# Shaping a nanobody against a beta-ketoacyl synthase domain protein

The target is a beta-ketoacyl synthase N-terminal domain-containing protein from Pseudomonadota.

Target sequence: MAGNLAATLASLPLKPGYYVATDTACSAASHATTVLLRREGIGGARDYCHFERIEQTGPQSYRVTQSCAELQGGLPAQTSVVTWTIPGATRFQTRSADGWEHRARHCEQSQMPADWQANDIGDVTG

Starting nanobody, numbered sequentially like the target: EVQLQASGGGFVQPGGSLRLSCAASGSTSSIYAVGWFRQAPGKEREFVSAIPRILPDYSYYADSVKGRFTISRDNSKNTVYLQMNSLRAEDTATYYCAPLLYSSSTGRYDYWGQGTQVTVSS

Predicted starting complex, target first:
């Protein structure tokens, strides 16, 4: 009866912390390849996205409504729907509405370059 | 809640320099980025510069301050700095810092504290 409705989740089933593009070693991470995942959203060097709604659409698939804002100028956030594929707790792939894809995996902070290790993200990873 | 406090303002002659500080307290772990804004009497508050708190190597500047102002942070002190060089009369304003929180769905900087006055006059 209810099997065709997507389940709404409070958070994605991912380990919080730094995620680096899969083609890049953790020790070679840069602002271009790295995001910080939190329960509330995901942020990069240039923008962050707040997770407004998380719907599970399959065993490893999710439809996420994200409100994203760039840091420049403090402009209002724009909302879009992004498809997430999460095969395990430490990897994800996203596909935005306009077709951009991003693949990343979790990197322990101790594996990151030295200047990344200095950031206090204990509240994210704790 | 998070609290940001701007300080370091003062009186300076044109061409001079000042360094502003923005110290964060409270729920500082919720801060994604810190932004500097300024407001002159009778004018709208305007964006000056912003920096992510916990991701290195990236910062934004308004066109009017590029090349003269530098934003930086000290991760160990939860403090963001604005180094203002080559100051001009039009930089006279009250300067505010404000956080952009991970929980914000609007993309707006909020939780405005008291500002610090910068006066550039010959």

All structures and changes in binding described here are computed predictions, unconfirmed by measurement.

## CDR3 and CDR1 around the target's Tyr48

Suppose we are deciding whether to order the S104V variant: does it bind better or worse than the parent sequence, our best design so far? Far worse, by prediction. Ser104 in the binder's CDR3 only grazes the target's Tyr48 and His50, yet valine leaves no reliably modelled complex. Such faint contacts do not explain so large a loss.

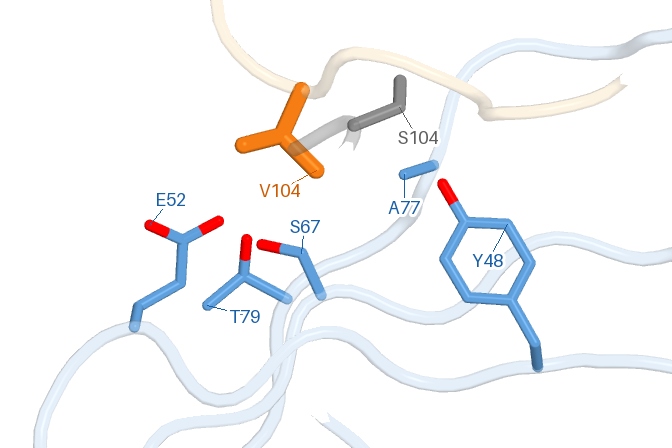
S104V on the parent's pose near target Tyr48, Glu52 and Ser67, with the old side chain gray, the new one orange and target residues blue. The close-ups each come from a single predicted structure, whose polar contacts are dashed; the text follows the consensus of the predictions, so the two can differ.

Does Y32L/P56Y hold the target more firmly than the parent sequence does? No, the predicted hold is much weaker. In CDR1, Tyr32 lies against target Tyr48 and Leu71 and hydrogen-bonds to the backbone of Gly44 and Asp47, while Pro56 in CDR2 rests on target Trp116. The variant has no dependable placement, and either replacement could be responsible.

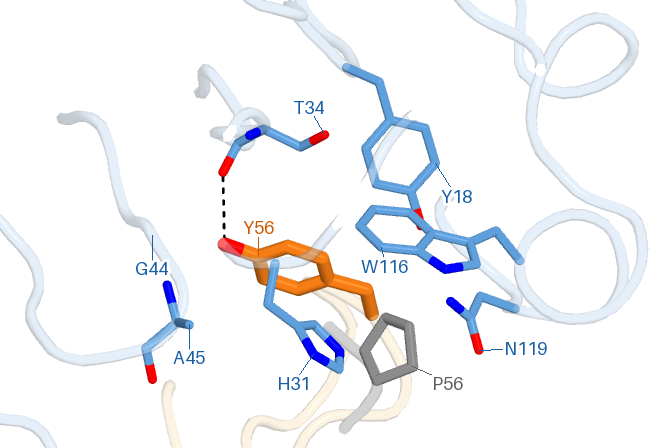
P56Y among target His31, Ala45 and Trp116.

Y32R/S104N: keep or toss? Toss, since predicted binding worsens. The binder's Arg32 retains the bond to target Asp47 and trades the Gly44 backbone for that of Ala69, while Asn104 finds no lasting partner. A new hydrogen bond need not mean a net gain.

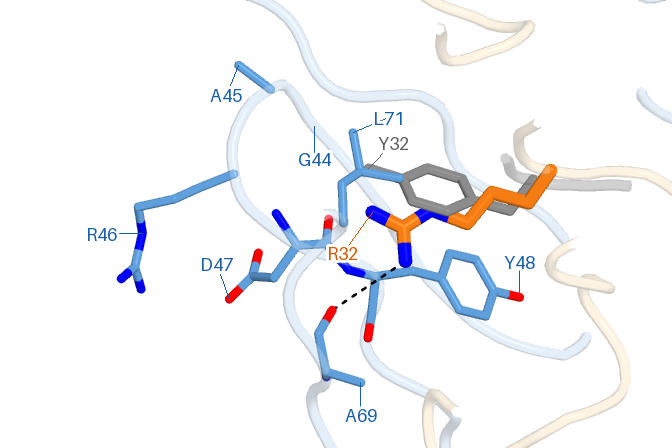
Y32R beside target Asp47, Tyr48, Ala69 and Leu71.

Following L100R, how does the binder compare with the parent sequence? It is predicted to bind better, and L100R is carried forward. Leu100 in CDR3 hardly reaches target Tyr48 and Leu71, whereas arginine hydrogen-bonds to the target backbone at Tyr48, Ala69 and Glu70. Its long side chain, tipped with hydrogen-bond donors, probably satisfies carbonyls that leucine cannot.

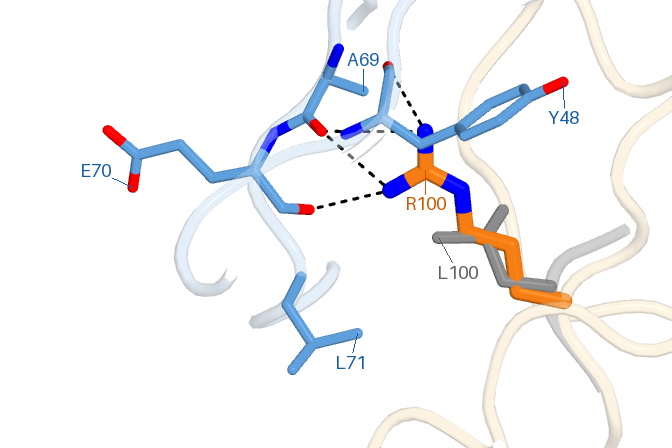
L100R with target Tyr48, Ala69, Glu70 and Leu71.

## The loops facing the target's Leu36, Arg38 and Leu71

True or false: I54M/Y102K and the parent sequence bind about equally? False; the variant is predicted to bind far worse. The binder's Ile54 touches target Leu36 and Ile121, and its Tyr102 lies along target Arg38, Glu40 and Tyr48. No convincing complex emerges after the change. Flexible methionine may fit less snugly, or lysine may be repelled by Arg38.

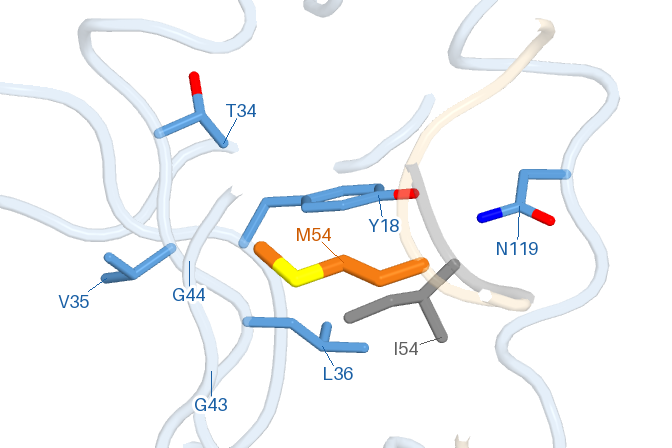
I54M near target Tyr18, Leu36 and Asn119.

Would ordering A33D/S104D get us a better or worse binder? Much worse, the prediction says. The binder's Ala33 and Ser104 merely brush target Leu71 and His50, respectively, and the variant cannot be placed with confidence. The cost of drawing charged groups out of water is one possible cause.

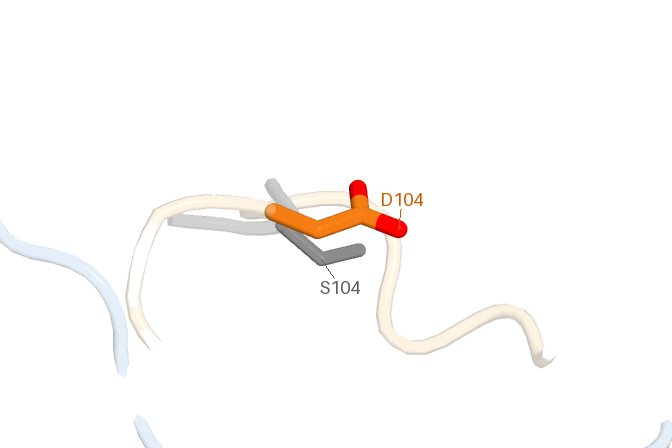
S104D on the parent's pose, with no target residue close enough to draw.

Is the target bound more firmly after Y32E/Y102S? Yes, far more firmly by prediction, and this becomes the parent sequence. The binder's Glu32 gives up tyrosine's bonds to the target backbone but still meets Tyr48. Ser102 preserves the contacts with target Arg38, Glu40 and Tyr48 and adds a hydrogen bond to Glu40, whose carboxylate suits a small hydroxyl donor.

Elsewhere, binder Ser29 gains a backbone bond to target Arg38 and binder Ala50 meets target Leu71, while Arg100 loses its bonds to target Tyr48 and Ala69. Neither replacement can take the credit alone.

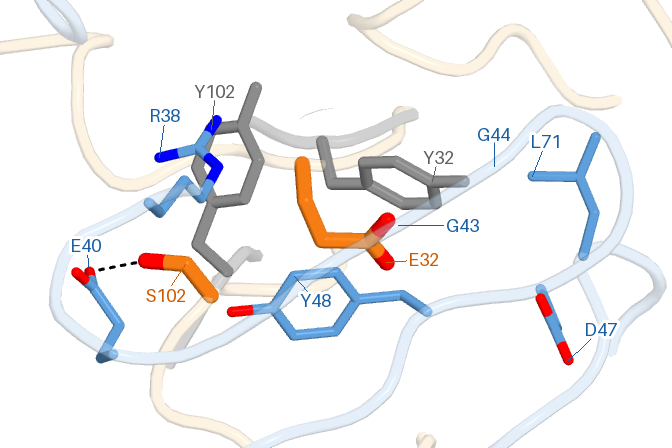
Y32E and Y102S with target Arg38, Glu40, Tyr48 and Leu71.

Should we keep or toss P52Y/I54E/S104N? Toss; predicted binding falls sharply, leaving no trustworthy pose. The binder's Pro52 sits against target Leu71, Ile54 nestles among target Tyr18, Val35 and Leu36, and Ser104 skims target His50. A charge in that largely nonpolar hollow or a bulky ring at 52 could be costly, but the effects are not separated.

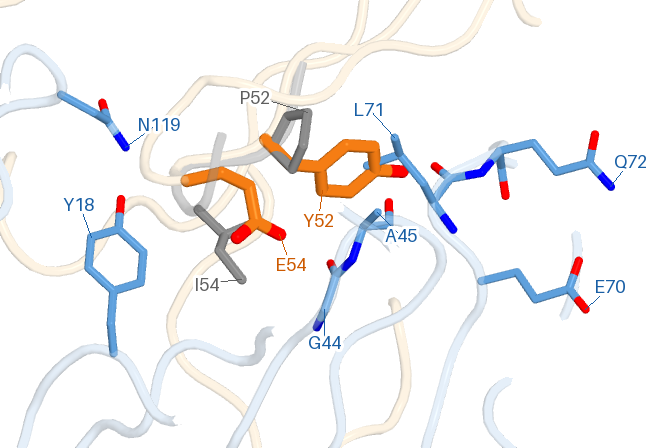
P52Y and I54E on the parent's pose near target Tyr18, Gly44 and Leu71.

Where does S29Y/R100S stand against the parent sequence? Far below it in predicted binding, with no settled placement. The binder's Ser29 touches target Asp123 and bonds through its backbone to Arg38, while binder Arg100 bonds to the backbone of target Glu70. Serine is probably too short to replace that link, and tyrosine may crowd Asp123.

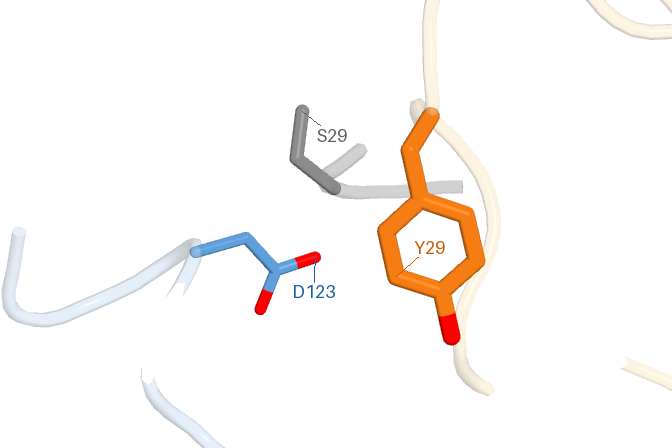
S29Y on the parent's pose beside target Asp123.

Is it true that I54W/S102Q binds about as well as the parent sequence? No, it is expected to bind far worse. The binder's Trp54 keeps its backbone bonds to target Tyr18 and Asn119 but loses close packing with Tyr18, Val35 and Gly44. Gln102 bonds to target Arg38 in place of Glu40 and Tyr48, and the links from binder Ser29 to target Arg38 and binder Ser105 to target Glu52 disappear. Either larger side chain may disturb the fit.

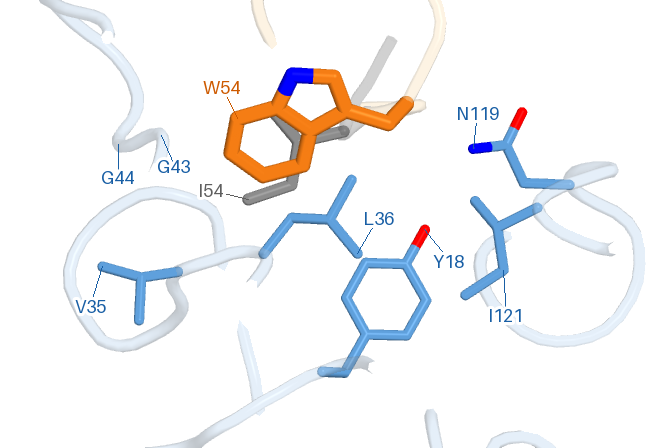
I54W among target Tyr18, Val35, Leu36 and Gly43.

## CDR2 and its neighbors, from the target's Ala45 to Asp123

If we order R53K/Y58W/T106R, should we expect better or worse binding? Worse; predicted binding drops. The binder's Lys53 preserves arginine's salt bridge to target Asp123, and Trp58 exchanges contact with target Leu71 for a bond to the Ala45 backbone. Arg106 loses the backbone pairing that threonine makes with target Ala77, and binder Ser105 lets go of target Glu52. A new salt bridge from binder Glu32 to target Arg38 apparently does not compensate.

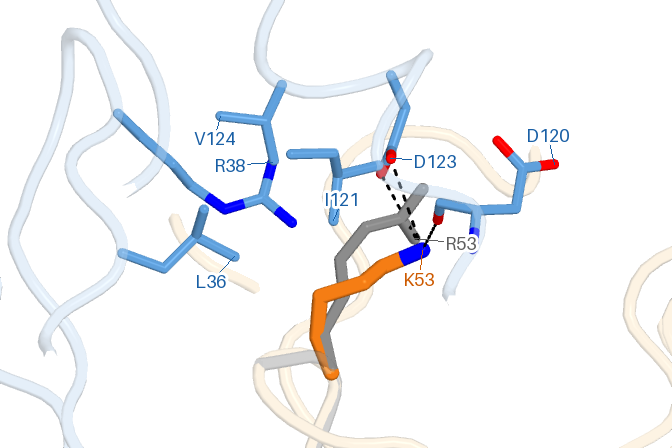
R53K near target Arg38, Asp120 and Asp123.

Does P52L tighten the grip on the target? No, the modelled grip loosens. Leucine keeps proline's contact with target Leu71 and adds Ala45, and polar links appear elsewhere, but binder Ala50 parts from Leu71. Perhaps proline's rigid ring holds CDR2 in a shape worth more than these additions.

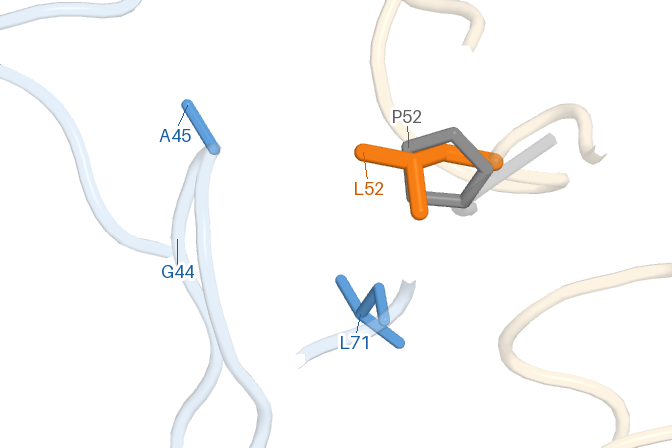
P52L with target Gly44, Ala45 and Leu71.

S29N/S30D/L55A: one to keep, or one to toss? Keep; predicted binding improves, giving a new parent sequence. The binder's Asn29 stays against target Asp123 but loses the backbone bond to Arg38. Where Ser30 scarcely meets the target, Asp30 bonds through its backbone to target Asp123, despite the like charges of Asp123 and Glu40.

Ala55 retains leucine's contact with target Trp116 and gives up His31 and Ala45, and binder Pro52 now reaches Ala45. The loops may be seated better, though no single replacement is shown to be the cause.

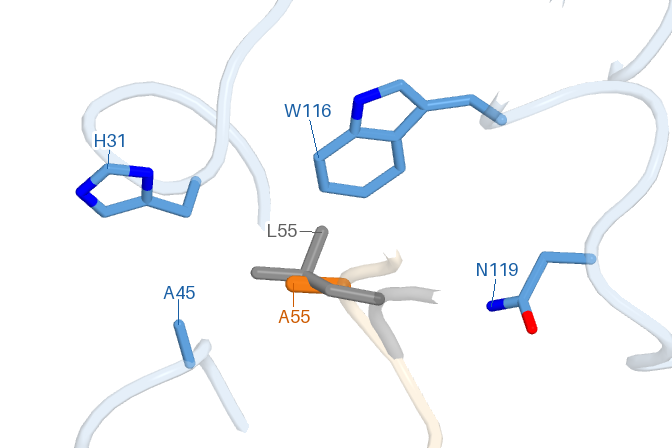
L55A near target His31, Ala45 and Trp116.

How does I54L/S102G compare with this parent sequence? It is predicted to bind worse. The binder's Leu54 occupies much the same hollow as isoleucine, trading packing against target Tyr18 for Ala45 and Trp116. Gly102 keeps only its backbone bond to target Tyr48, having no hydroxyl for Glu40. That loss may matter, as may the vanished backbone bonds from binder Asp30 and Ile31 to target Asp123 and Arg38.

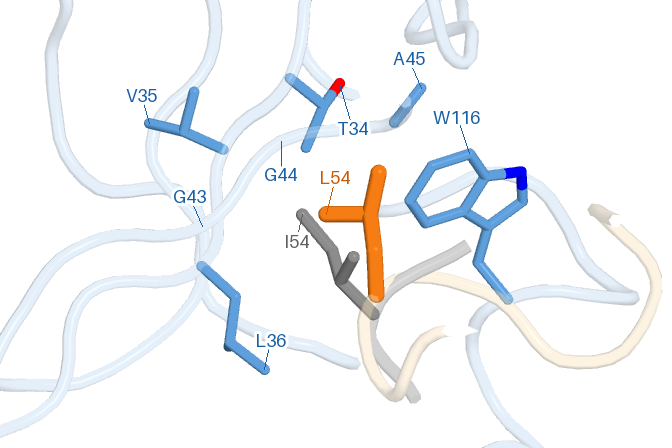
I54L among target Thr34, Val35, Leu36 and Trp116.

I54H/T106G leaves binding about the same: true or false? False; computed binding is weaker. The binder's His54 adds a bond to the backbone of target Gly44 but no longer nestles against Tyr18, Thr34 and Val35. Gly106 loses the pairing with target Ala77, possibly because glycine loosens the loop. Even a backbone bond can depend on the side chain.

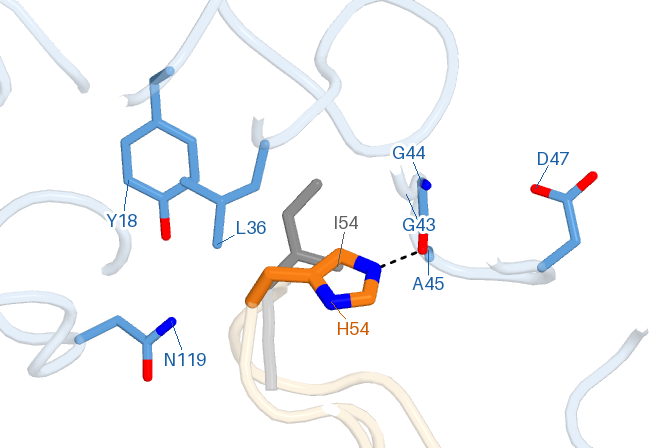
I54H beside target Tyr18, Leu36, Gly43 and Gly44.

## Around the target's Leu71 and Asp123

Would D30T/P56G/Y109F be a better or worse order than the parent sequence? Far worse in predicted binding, with no credible complex. The binder's Asp30 bonds to target Asp123, Pro56 leans on target Asp115 and Trp116, and Tyr109 bonds to the backbone of target Leu71. Glycine removes proline's rigidity and phenylalanine removes tyrosine's hydroxyl, so several causes are plausible.

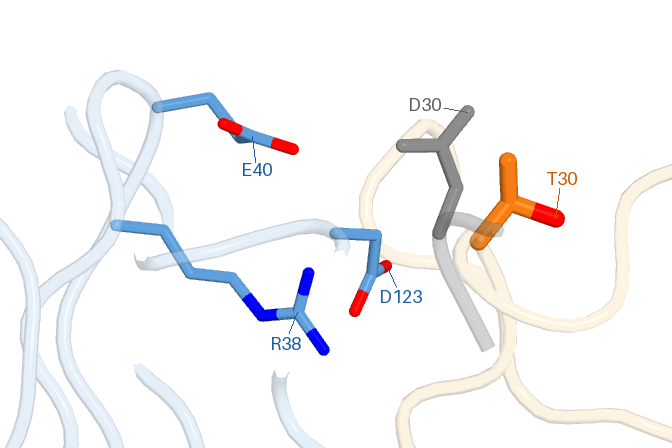
D30T on the parent's pose near target Arg38, Glu40 and Asp123.

Does Y109L alone leave the target more firmly held? No, much less firmly, by prediction. Leucine cannot make tyrosine's hydrogen bond to target Leu71 and finds no stable contact. The binder shifts, its Ala50 leaving Leu71 and its Asp30 losing the bond to target Asp123. This suggests that Tyr109 helps orient the whole nanobody.

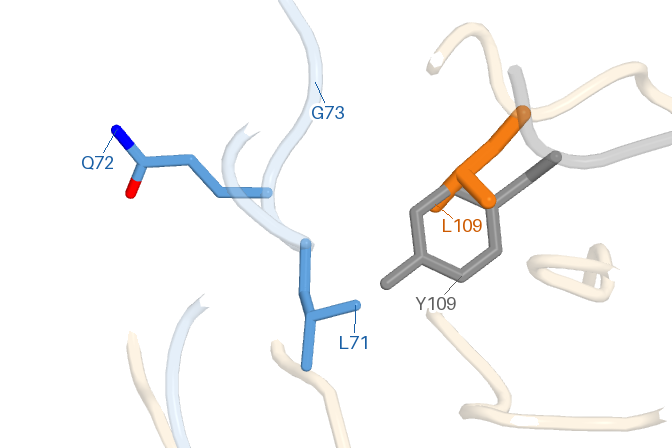
Y109L with target Leu71, Gln72 and Gly73.

And P52L on the present parent sequence: keep or toss? Toss; predicted binding worsens greatly. Here the binder's Pro52 already reaches target Ala45 and Leu71, whereas leucine meets only Leu71, and binder Asp30 loses its bond to target Asp123. The penalty is larger than before, perhaps because this loop arrangement relies more on proline.

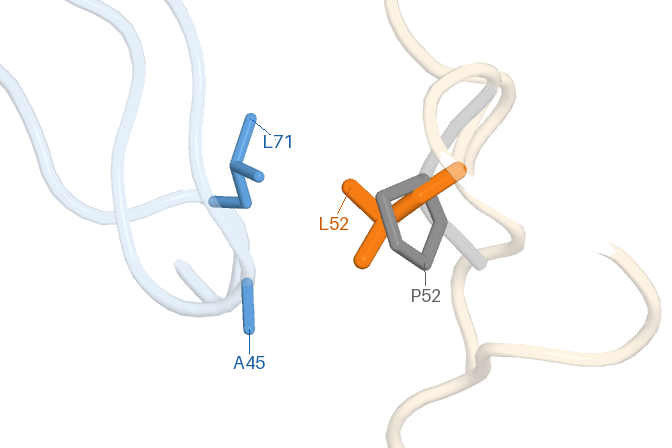
P52L beside target Ala45 and Leu71.

## The whole interface

The best design carries L100R, Y32E/Y102S and S29N/S30D/L55A. Its interface is modelled with confidence, and it is predicted to bind far better than the starting nanobody.

Final sequence: EVQLQASGGGFVQPGGSLRLSCAASGSTNDIEAVGWFRQAPGKEREFVSAIPRIAPDYSYYADSVKGRFTISRDNSKNTVYLQMNSLRAEDTATYYCAPRLSSSSTGRYDYWGQGTQVTVSS

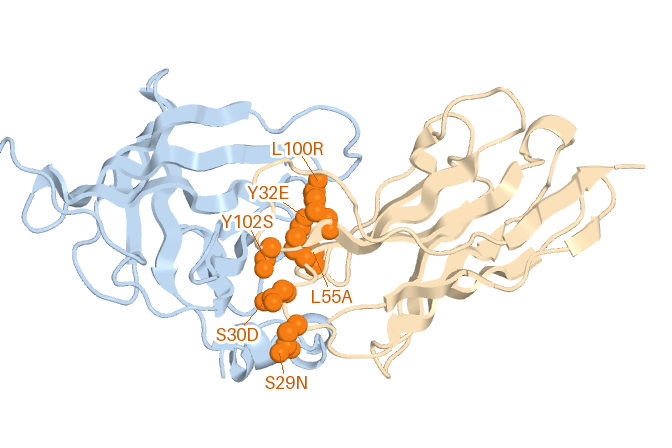
The final complex, with the target pale blue, the binder pale orange and side chains that differ from the start as orange spheres.

So what does this target want from a binder? The clearest lessons come from single replacements. The predictions favor arginine at binder position 100 and tyrosine at 109, both able to donate hydrogen bonds to the target backbone around Glu70 and Leu71. They also favor proline over leucine at 52, and serine over valine at 104.

Combined replacements give less certain support to Ile54 in the hollow formed by target Tyr18, Val35 and Leu36, to Thr106 opposite target Ala77, and to a small hydroxyl at 102 beside target Glu40, together with Glu32. Polar Asn29 and Asp30 near target Asp123 are favored as a set with small Ala55 against target Trp116.

The predictions argue against enlarging 52 or 104, stripping the donor from 100 or 109, and placing charge or rings at 54. They also warn against choosing a variant for its new contacts alone, since these often come at the expense of existing ones.